# Mutations in an antibody Fv designed against a cyanobacterial NifU family protein

The target is a NifU family Fe-S cluster assembly protein of the SUF system, from Cyanophyceae.

Target sequence: MNTQNHLRNLQHQTILERAKYPQNRGKTNPIDRYQIGDNPLCGDRIELTIKFSQTKQIIEDIKFQGKGCVLTIASADLMAEILLGKTREEALEITEKFRQMLKGEISLSDNLPKLNIFQGVSQFPIRIKCVLLSWHTLKTALESPN

Starting Fv sequence: VH: EVQLVESGGGLVQPGKSLKLSCEASGFDFPSDIMHWVRQAPGRGLESVAYITDNSDNTKYADAVKGRFTVSRDNAKNLLFLQMNILKSEDTAMYYCARNGGDGLYWGQGTMVTVSS VL: DIQMTQSPSSLPASLGDRVTINCQASQDLLLLLNWYQQKPGKAPKLLIYYASFLADGVPSRFSGSGSGRDSSFTISSLESEDIGSYYCQQSLTLPVTFGPGTKLEIK

This is the structural model for those sequences.
């Protein structure tokens, strides 16, 4: 009970800090891919830009702009950090695992511990959509033809 | 210049009906969840109803369930509250509020008084 | 529905005082808590969203913090225009619910 409350407080402080001071707000240079995502249930709107390696296989940078709740912004900022240097296939795999964790279908492994700050969101379907907005927007961007 | 203008309030006898309207301007009304919130004289704020952007989901406070119906006309930027079988306990200022993602933005309200 | 409480219910204070109002929810809000000011005879006005972000045009003397079920709202130096009632509101689930309010009066 007290251990769970302490962990929740640390997770909330982390979410707040990322929403207040995101490190990955902006646009990539160059912009190899541009994608908009909307979540009308929360009034959120995210614009993603992606820079790829010369072979187009590796994500070299992700930046976001837009407006959203604290969960949306923190999730977008964390996504940009986690997916840096990943292949397209790895990014899609991580996205699917995160979706499953938020829906309560799996627990995330130790290799994605930063995403566990969103575990409490799984109880609130409206907030699952907030947290996943940037990830769905990225998925759409990665699945578009080159 | 976001504006929410409520109308349709007034004095009405118990058991009668009243329909409130809210005209929205200066924002993308069809994209927002809309709320009716009331405040009895000298009392706090109480959610009455909400309706999602495409009207797929509505919900009501227990005290008004079965008597009140919320609806919207996105083409005309109008939100409505049909209030049937009014009771003295329904006497309150009724506010229209938008949820734009960062919180509620309120109209000035319309007063409903239910009295014999 | 998420139950919200506030303390104190009434708060007399002097100009220049630091004022703190507390809010507690029946469950963890994930920082999805807002604060509203309602001046006498007026509609509520959003001051703080997501526990600690100032709404546009709100003076910096207003601030908020929150963790888990507990949140607080602070005015660093009370001014005469700050008279009114203050409400916390959870935005985690629908329907949104409000605290019972705190009436702030200048002595």
């Amino acid at each position: 009970m007290n251990t769970q409350n302490h962990l929740r407080n640390l997770q909330h402080q982390t979410i707040l800090e990322r929403a207040k001071y995101p490190q990955n707000r902006g646009k990539t240079n160059p912009i190899d891919r541009y994608q908009i995502g909307d979540n009308p249930l929360c009034g959120d709107r995210i614009e993603l830009t992606i820079k790829f390696s010369q072979t187009k296989q590796i994500i070299e940078d992700i930046k976001f702009q837009g407006k959203g709740c604290v969960l949306t912004i923190a999730s977008a900022d964390l996504m940009a950090e986690i997916l840096l240097g990943k292949t397209r296939e790895e990014a899609l795999e991580i996205t699917e695992k995160f979706r499953q964790m938020l829906k309560g279908e799996i627990s995330l492994s130790d290799n994605l511990p930063k995403l566990n700050i969103f575990q409490g969101v799984s109880q609130f379907p409206i907030r699952i959509k907030c947290v996943l907005l940037s990830w769905h927007t990225l998925k759409t961007a990665l699945e578009s033809p080159n | 210049e976001v504006q929410l203008v409520e109308s349709g309030g007034g004095l009405v006898q118990p058991g009668k009906s009243l329909k409130l309207s809210c005209e929205a301007s200066g924002f993308d009304f069809p994209s927002d969840i809309m709320h009716w919130v009331r405040q009895a004289p000298g009392r706090g704020l109480e959610s009455v109803a909400y309706i999602t952007d495409n009207s797929d989901n509505t919900k009501y406070a227990d005290a008004v369930k079965g008597r009140f119906t919320v609806s919207r006309d996105n083409a005309k930027n109008l939100l409505f509250l049909q209030m049937n079988i009014l009771k003295s306990e329904d006497t309150a200022m009724y506010y229209c509020a938008r949820n734009g993602g960062d919180g509620l933005y309120w109209g000035q309200g319309t007063m409903v008084t239910v009295s014999s | 529905d998420i139950q919200m409480t506030q303390s104190p219910s009434s708060l007399p204070a002097s100009l220049g005082d630091r004022v703190t109002i507390n809010c507690q929810a029946s469950q963890d809000l994930l920082l999805l808590l807002n604060w509203y000011q309602q001046k006498p005879g007026k509609a509520p006005k959003l001051l703080i969203y997501y526990a600690s972000f100032l709404a546009d045009g709100v003076p910096s003397r207003f601030s908020g913090s929150g963790s888990g079920r507990d949140s607080s709202f602070t005015i660093s130096s009370l001014e005469s225009e700050d008279i009114g009632s203050y409400y916390c509101q959870q935005s985690l689930t629908l329907p949104v619910t409000f605290g019972p309010g705190t009436k702030l009066e200048i002595k």

The site combines helical residues, including Leu16, Val70, Leu71 and Arg127, with loop residues such as Pro40, Leu41, Cys42, Lys67 and Phe124. Binder residues carry the prefix H: (heavy chain) or L: (light chain), and target residues carry none. Numbering is sequential along each chain.

All structures and binding effects described here are computed, and none has been checked by experiment. Each step is compared with the parent, the best design up to that point. The starting Fv cannot be placed reliably on the target.

## Step 1. L:D28N and L:L30G

L:D28N and L:L30G together reduce predicted binding. CDR-L1 loses a negative charge and a hydrophobic side chain, and glycine may loosen the loop. Neither design has a dependable pose, so contacts cannot explain the loss.

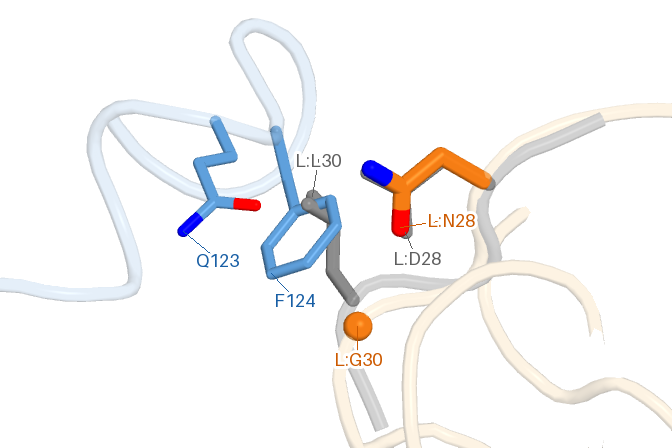
L:D28N and L:L30G near Gln123 and Phe124, with the parent overlaid on the new pose, old side chains gray, new ones orange and target residues blue. Only one of the repeated predictions is pictured each time, with dashes for its possible hydrogen bonds; the text goes by what most predictions agree on, which may be fewer bonds.

## Step 2. L:L32A and L:Y50T

Predicted binding is reduced by L:L32A with L:Y50T. Both shorten side chains, in CDR-L1 and CDR-L2 respectively. Less surface for packing is a plausible cause, although the binding geometry remains uncertain.

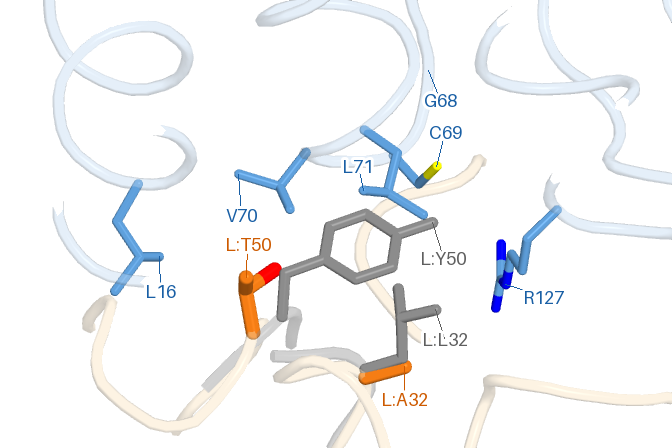
L:L32A and L:Y50T with Leu16, Val70, Leu71 and Arg127.

## Step 3. L:Y50L, L:L92F and L:T93I

Combining L:Y50L, L:L92F and L:T93I also reduces predicted binding. CDR-L2 loses an aromatic ring and its hydroxyl, while CDR-L3 becomes bulkier and less polar. With no reliable pose, the cause stays unresolved.

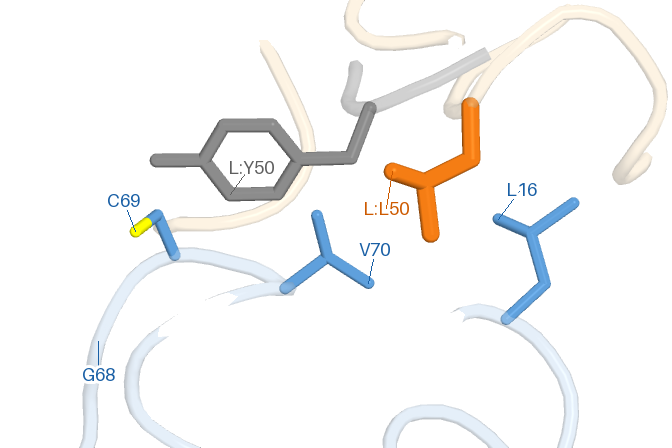
L:Y50L with Leu16, Gly68, Cys69 and Val70.

## Step 4. L:D28F and L:L92M

With L:D28F and L:L92M, predicted binding is essentially unchanged. An aromatic ring in CDR-L1 and a more flexible hydrophobic side chain in CDR-L3 do not settle the Fv on the target, and neither is kept.

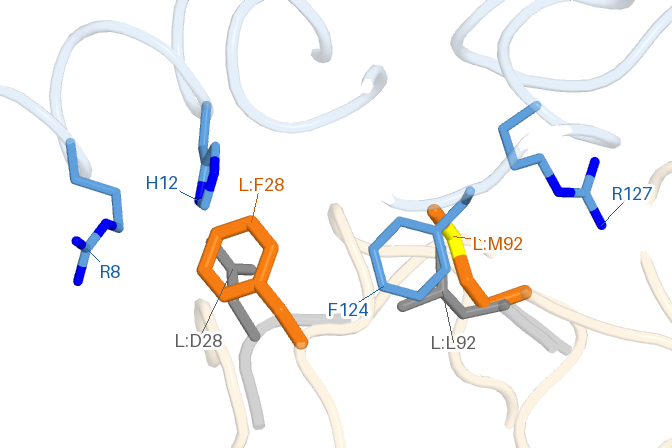
L:D28F and L:L92M with Arg8, His12, Phe124 and Arg127.

## Step 5. L:L31W and L:S52D

The pair L:L31W and L:S52D gives reduced predicted binding. The large indole in CDR-L1 or the added charge in CDR-L2 may be poorly accommodated, but the pose is too uncertain to tell.

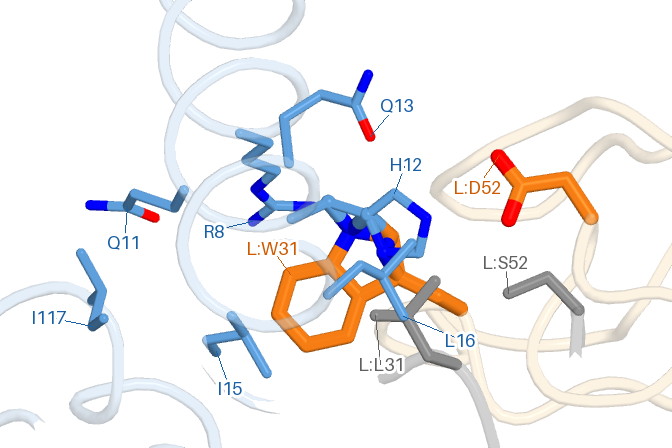
L:L31W and L:S52D with Arg8, His12, Ile15, Leu16 and Ile117.

## Step 6. H:G100H and L:L30W

H:G100H and L:L30W leave predicted binding about the same. Adding rings to CDR-H3 and CDR-L1 yields no well-defined interface, and the starting Fv remains the parent.

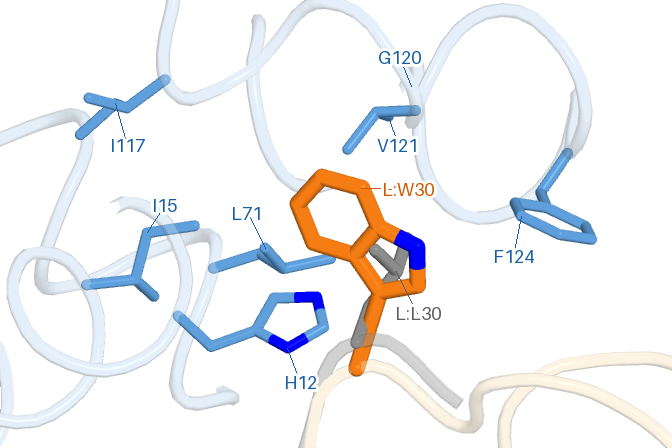
L:L30W with His12, Ile15, Gly120, Val121 and Phe124.

## Step 7. H:N54D and L:L32F

Predicted binding is greatly improved by H:N54D with L:L32F, and the Fv now adopts a well-defined pose. In CDR-L1, L:Phe32 rests against Leu71 and Arg127. A flat, nonpolar ring suits both a leucine and the extended side chain of arginine. In CDR-H2, H:Asp54 only grazes Pro40. The contacts suggest a larger role for the phenylalanine, but neither mutation is tested alone. Both pass into the new parent.

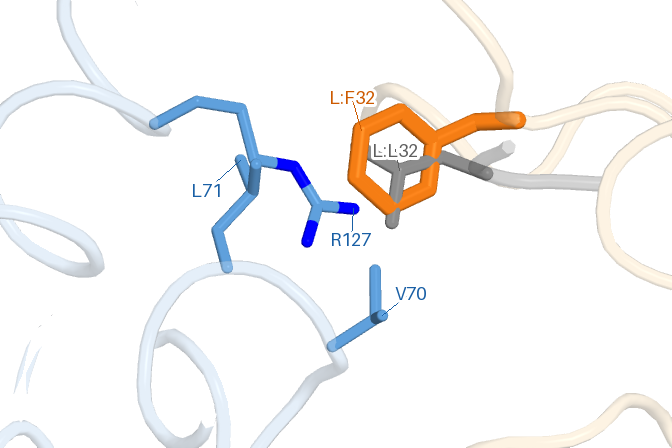
L:L32F with Val70, Leu71 and Arg127.

## Step 8. L:D28Y and L:F32K

L:D28Y with L:F32K sharply reduces predicted binding, and the pose becomes uncertain again. In the parent, L:Asp28 forms a salt bridge with Arg8 and lies against Phe124. Tyrosine cannot supply that charge pair. Lysine at L:32 removes the ring and would bring a positive charge close to Leu71 and Arg127. Either change could account for the loss.

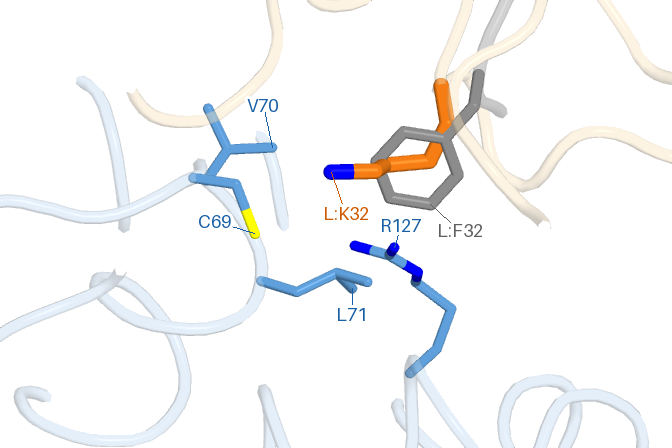
L:F32K with Cys69, Val70, Leu71 and Arg127.

## Step 9. H:S31P, H:D53S and L:F32W

A large reduction in predicted binding follows H:S31P, H:D53S and L:F32W. In CDR-H1, H:Ser31 hydrogen-bonds to Lys67 through both backbone and side chain, whereas proline merely packs against it. H:Ser53, like the aspartate it replaces, scarcely reaches Pro40. L:Trp32 keeps the contacts with Leu71 and Arg127 and adds Val70.

Packing also appears from H:Thr52 to Pro40 and Leu41, and from H:Asp54 to Pro40. The lost hydrogen bonds, or strain from proline or tryptophan, may outweigh these gains. The parent is retained.

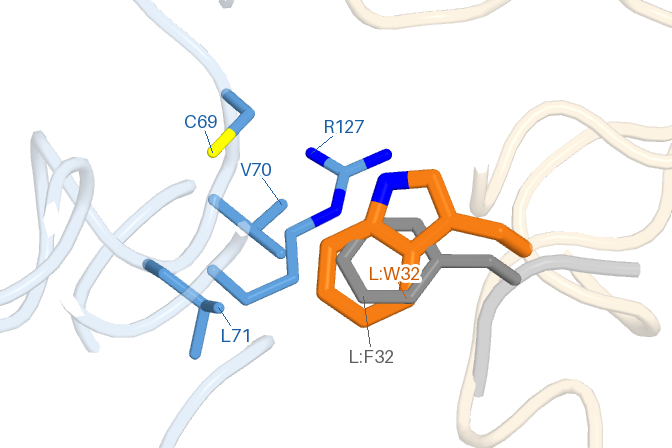
L:F32W with Cys69, Val70, Leu71 and Arg127.

## Step 10. H:I33V, H:D53T and H:G101S

Together, H:I33V, H:D53T and H:G101S improve predicted binding. H:Val33 preserves the packing of isoleucine against Cys42. Where H:Asp53 only brushes Pro40, H:Thr53 hydrogen-bonds to its backbone through both main chain and hydroxyl. In CDR-H3, H:Ser101 meets Gly68, whereas glycine has no persistent contact.

The new hydrogen bonds are a plausible source of the gain, since a backbone carbonyl needs a donor that a carboxylate cannot provide, but their effect is not isolated. All three mutations are carried forward.

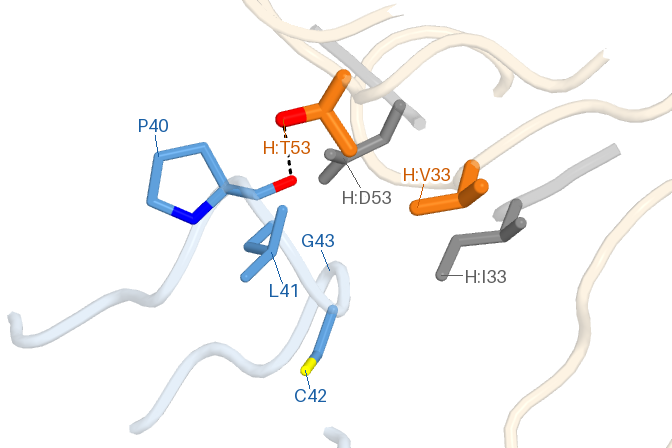
H:I33V and H:D53T with Pro40, Leu41, Cys42 and Gly43.

## Step 11. L:Y50F and L:L92D

Predicted binding is strongly reduced by L:Y50F with L:L92D, and the Fv can no longer be placed reliably. The parent's L:Tyr50 packs against Leu16 and Val70 and hydrogen-bonds to the Val70 backbone, using a hydroxyl that phenylalanine lacks. L:Leu92 lies against Phe124 and Arg127, with a backbone hydrogen bond to the latter. Aspartate could in principle pair with arginine, but it is a poor partner for Phe124. Either loss may disrupt the interface.

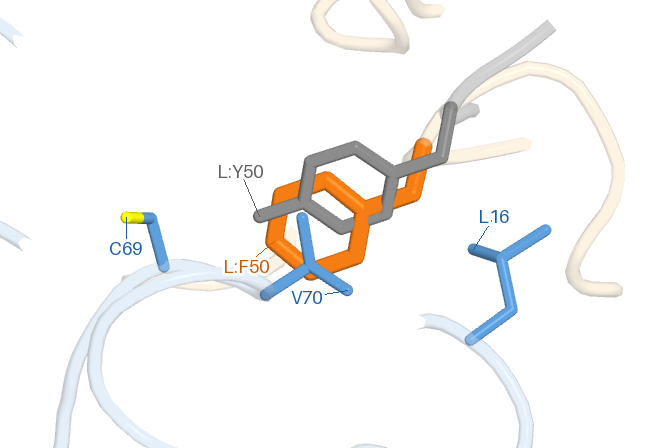
L:Y50F with Leu16, Cys69 and Val70.

## Step 12. L:F32G and L:S52K

Introducing L:F32G and L:S52K reduces predicted binding. In this parent, L:Phe32 contacts Cys69, Leu71 and Arg127, while glycine makes no lasting contact. L:Lys52 packs against Leu16, which serine hardly reaches, but this apparently does not make up for the missing ring. Neither mutation is kept.

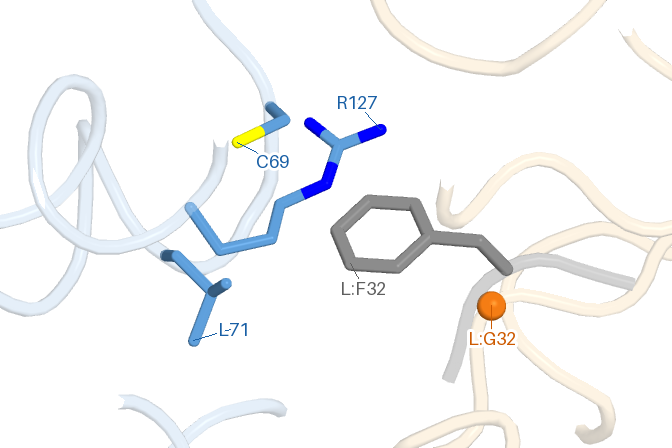
L:F32G with Cys69, Leu71 and Arg127.

## Step 13. H:T52S and H:G100E

With H:T52S and H:G100E, predicted binding is improved. Their own contacts do not explain this: H:Thr52 packs against Leu41, whereas serine only skims Pro40 and Leu41, and H:100 has no stable target contact before or after.

Elsewhere, H:Tyr50 gains a hydrogen bond to the Leu41 backbone, H:Asp102 forms a salt bridge with Arg127, and L:Leu31 reaches Val70, while L:Leu92 stops packing against Arg127. The benefit may therefore be indirect, arising from a shift in the loops. This design becomes the parent.

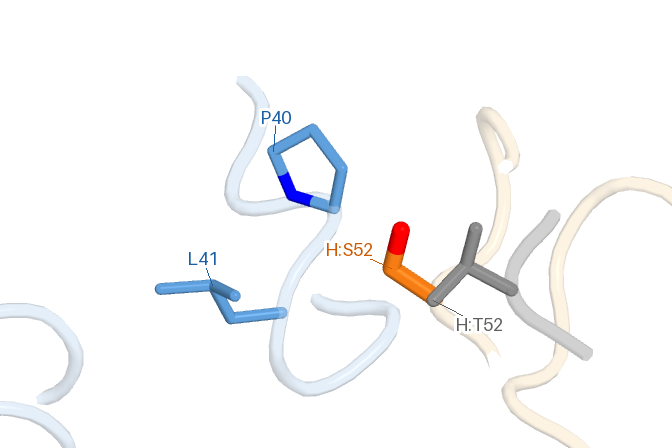
H:T52S with Pro40 and Leu41.

## Step 14. H:D56S and H:N57D

Predicted binding is effectively unchanged after H:D56S and H:N57D, which move a negative charge one place along CDR-H2. Neither residue at H:56 engages the target consistently, and H:Asp57 lies against Leu41 as the similarly shaped asparagine does. A new contact between L:Leu30 and His12 brings no evident benefit, and the parent stands.

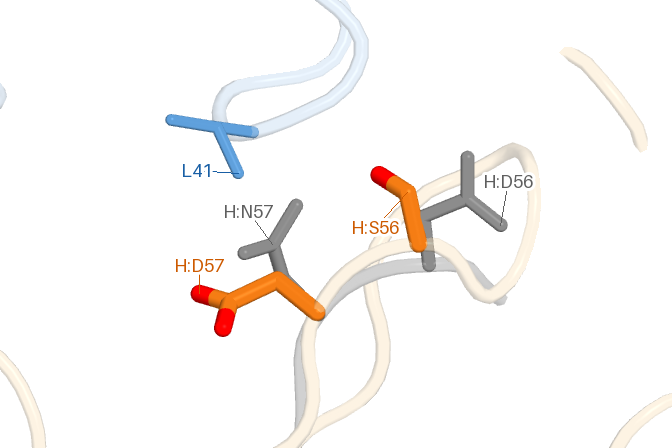
H:D56S and H:N57D with Leu41.

## Step 15. H:N57D and L:F53D

Pairing H:N57D with L:F53D leaves predicted binding about unchanged. H:Asp57 again maintains the Leu41 contact. In CDR-L2, L:Phe53 packs against Leu16, which aspartate only just reaches. That packing may be dispensable because L:Leu31 and L:Tyr50 also cover Leu16. The mutations are not adopted.

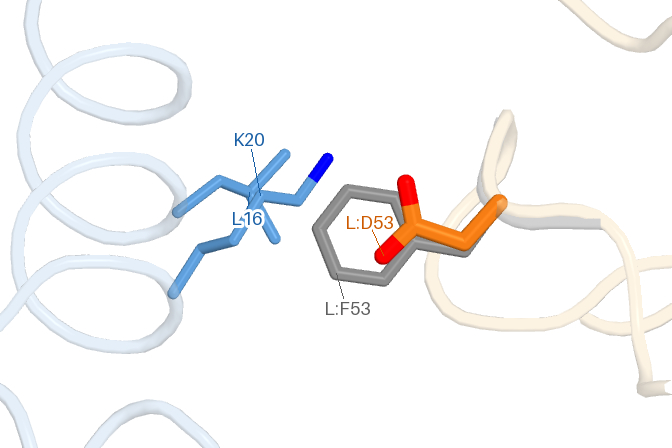
L:F53D with Leu16 and Lys20.

## The resulting design

The best design is the one from step 13, with predicted binding greatly improved over the start and a confidently modelled interface. It carries H:I33V, H:T52S, H:D53T, H:N54D, H:G100E, H:G101S and L:L32F.

Final Fv sequence: VH: EVQLVESGGGLVQPGKSLKLSCEASGFDFPSDVMHWVRQAPGRGLESVAYISTDSDNTKYADAVKGRFTVSRDNAKNLLFLQMNILKSEDTAMYYCARNESDGLYWGQGTMVTVSS VL: DIQMTQSPSSLPASLGDRVTINCQASQDLLLFLNWYQQKPGKAPKLLIYYASFLADGVPSRFSGSGSGRDSSFTISSLESEDIGSYYCQQSLTLPVTFGPGTKLEIK

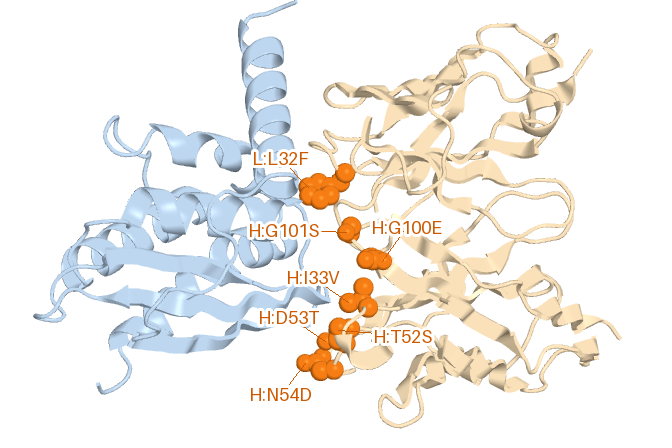
The final complex, with the target pale blue, the binder pale orange and side chains that differ from the start as orange spheres.

## What the target wants from a binder

The predictions favor a largely hydrophobic light-chain surface against the target's helices. Phenylalanine at L:32 covers Leu71 and Arg127, and tyrosine at L:50 offers both a ring and a hydroxyl to Val70. Leucines surround them: L:Leu30 against Gly120, Val121 and Phe124, L:Leu31 against His12, Ile15, Leu16 and Val70, L:Leu92 against Phe124, and L:Leu94 against Ile126.

On the heavy chain, the favored design hydrogen-bonds to the target's loops, with H:Ser31 at Lys67, H:Thr53 at Pro40 and H:Tyr50 at Leu41, while H:Val33 packs against Cys42. Aspartates meet the basic residues: L:Asp28 pairs with Arg8, H:Asp32 with Lys67 and H:Asp102 with Arg127. Positions H:56, H:57 and L:53 appear tolerant of the changes tried.

Because every step combines mutations, preferences at single positions remain inferences. The predictions argue against small or positively charged residues at L:32, replacement of L:Tyr50, aspartate at L:92 and proline at H:31. They also give no support for enlarging L:Phe32 to tryptophan, or for gaining packing at the expense of existing hydrogen bonds.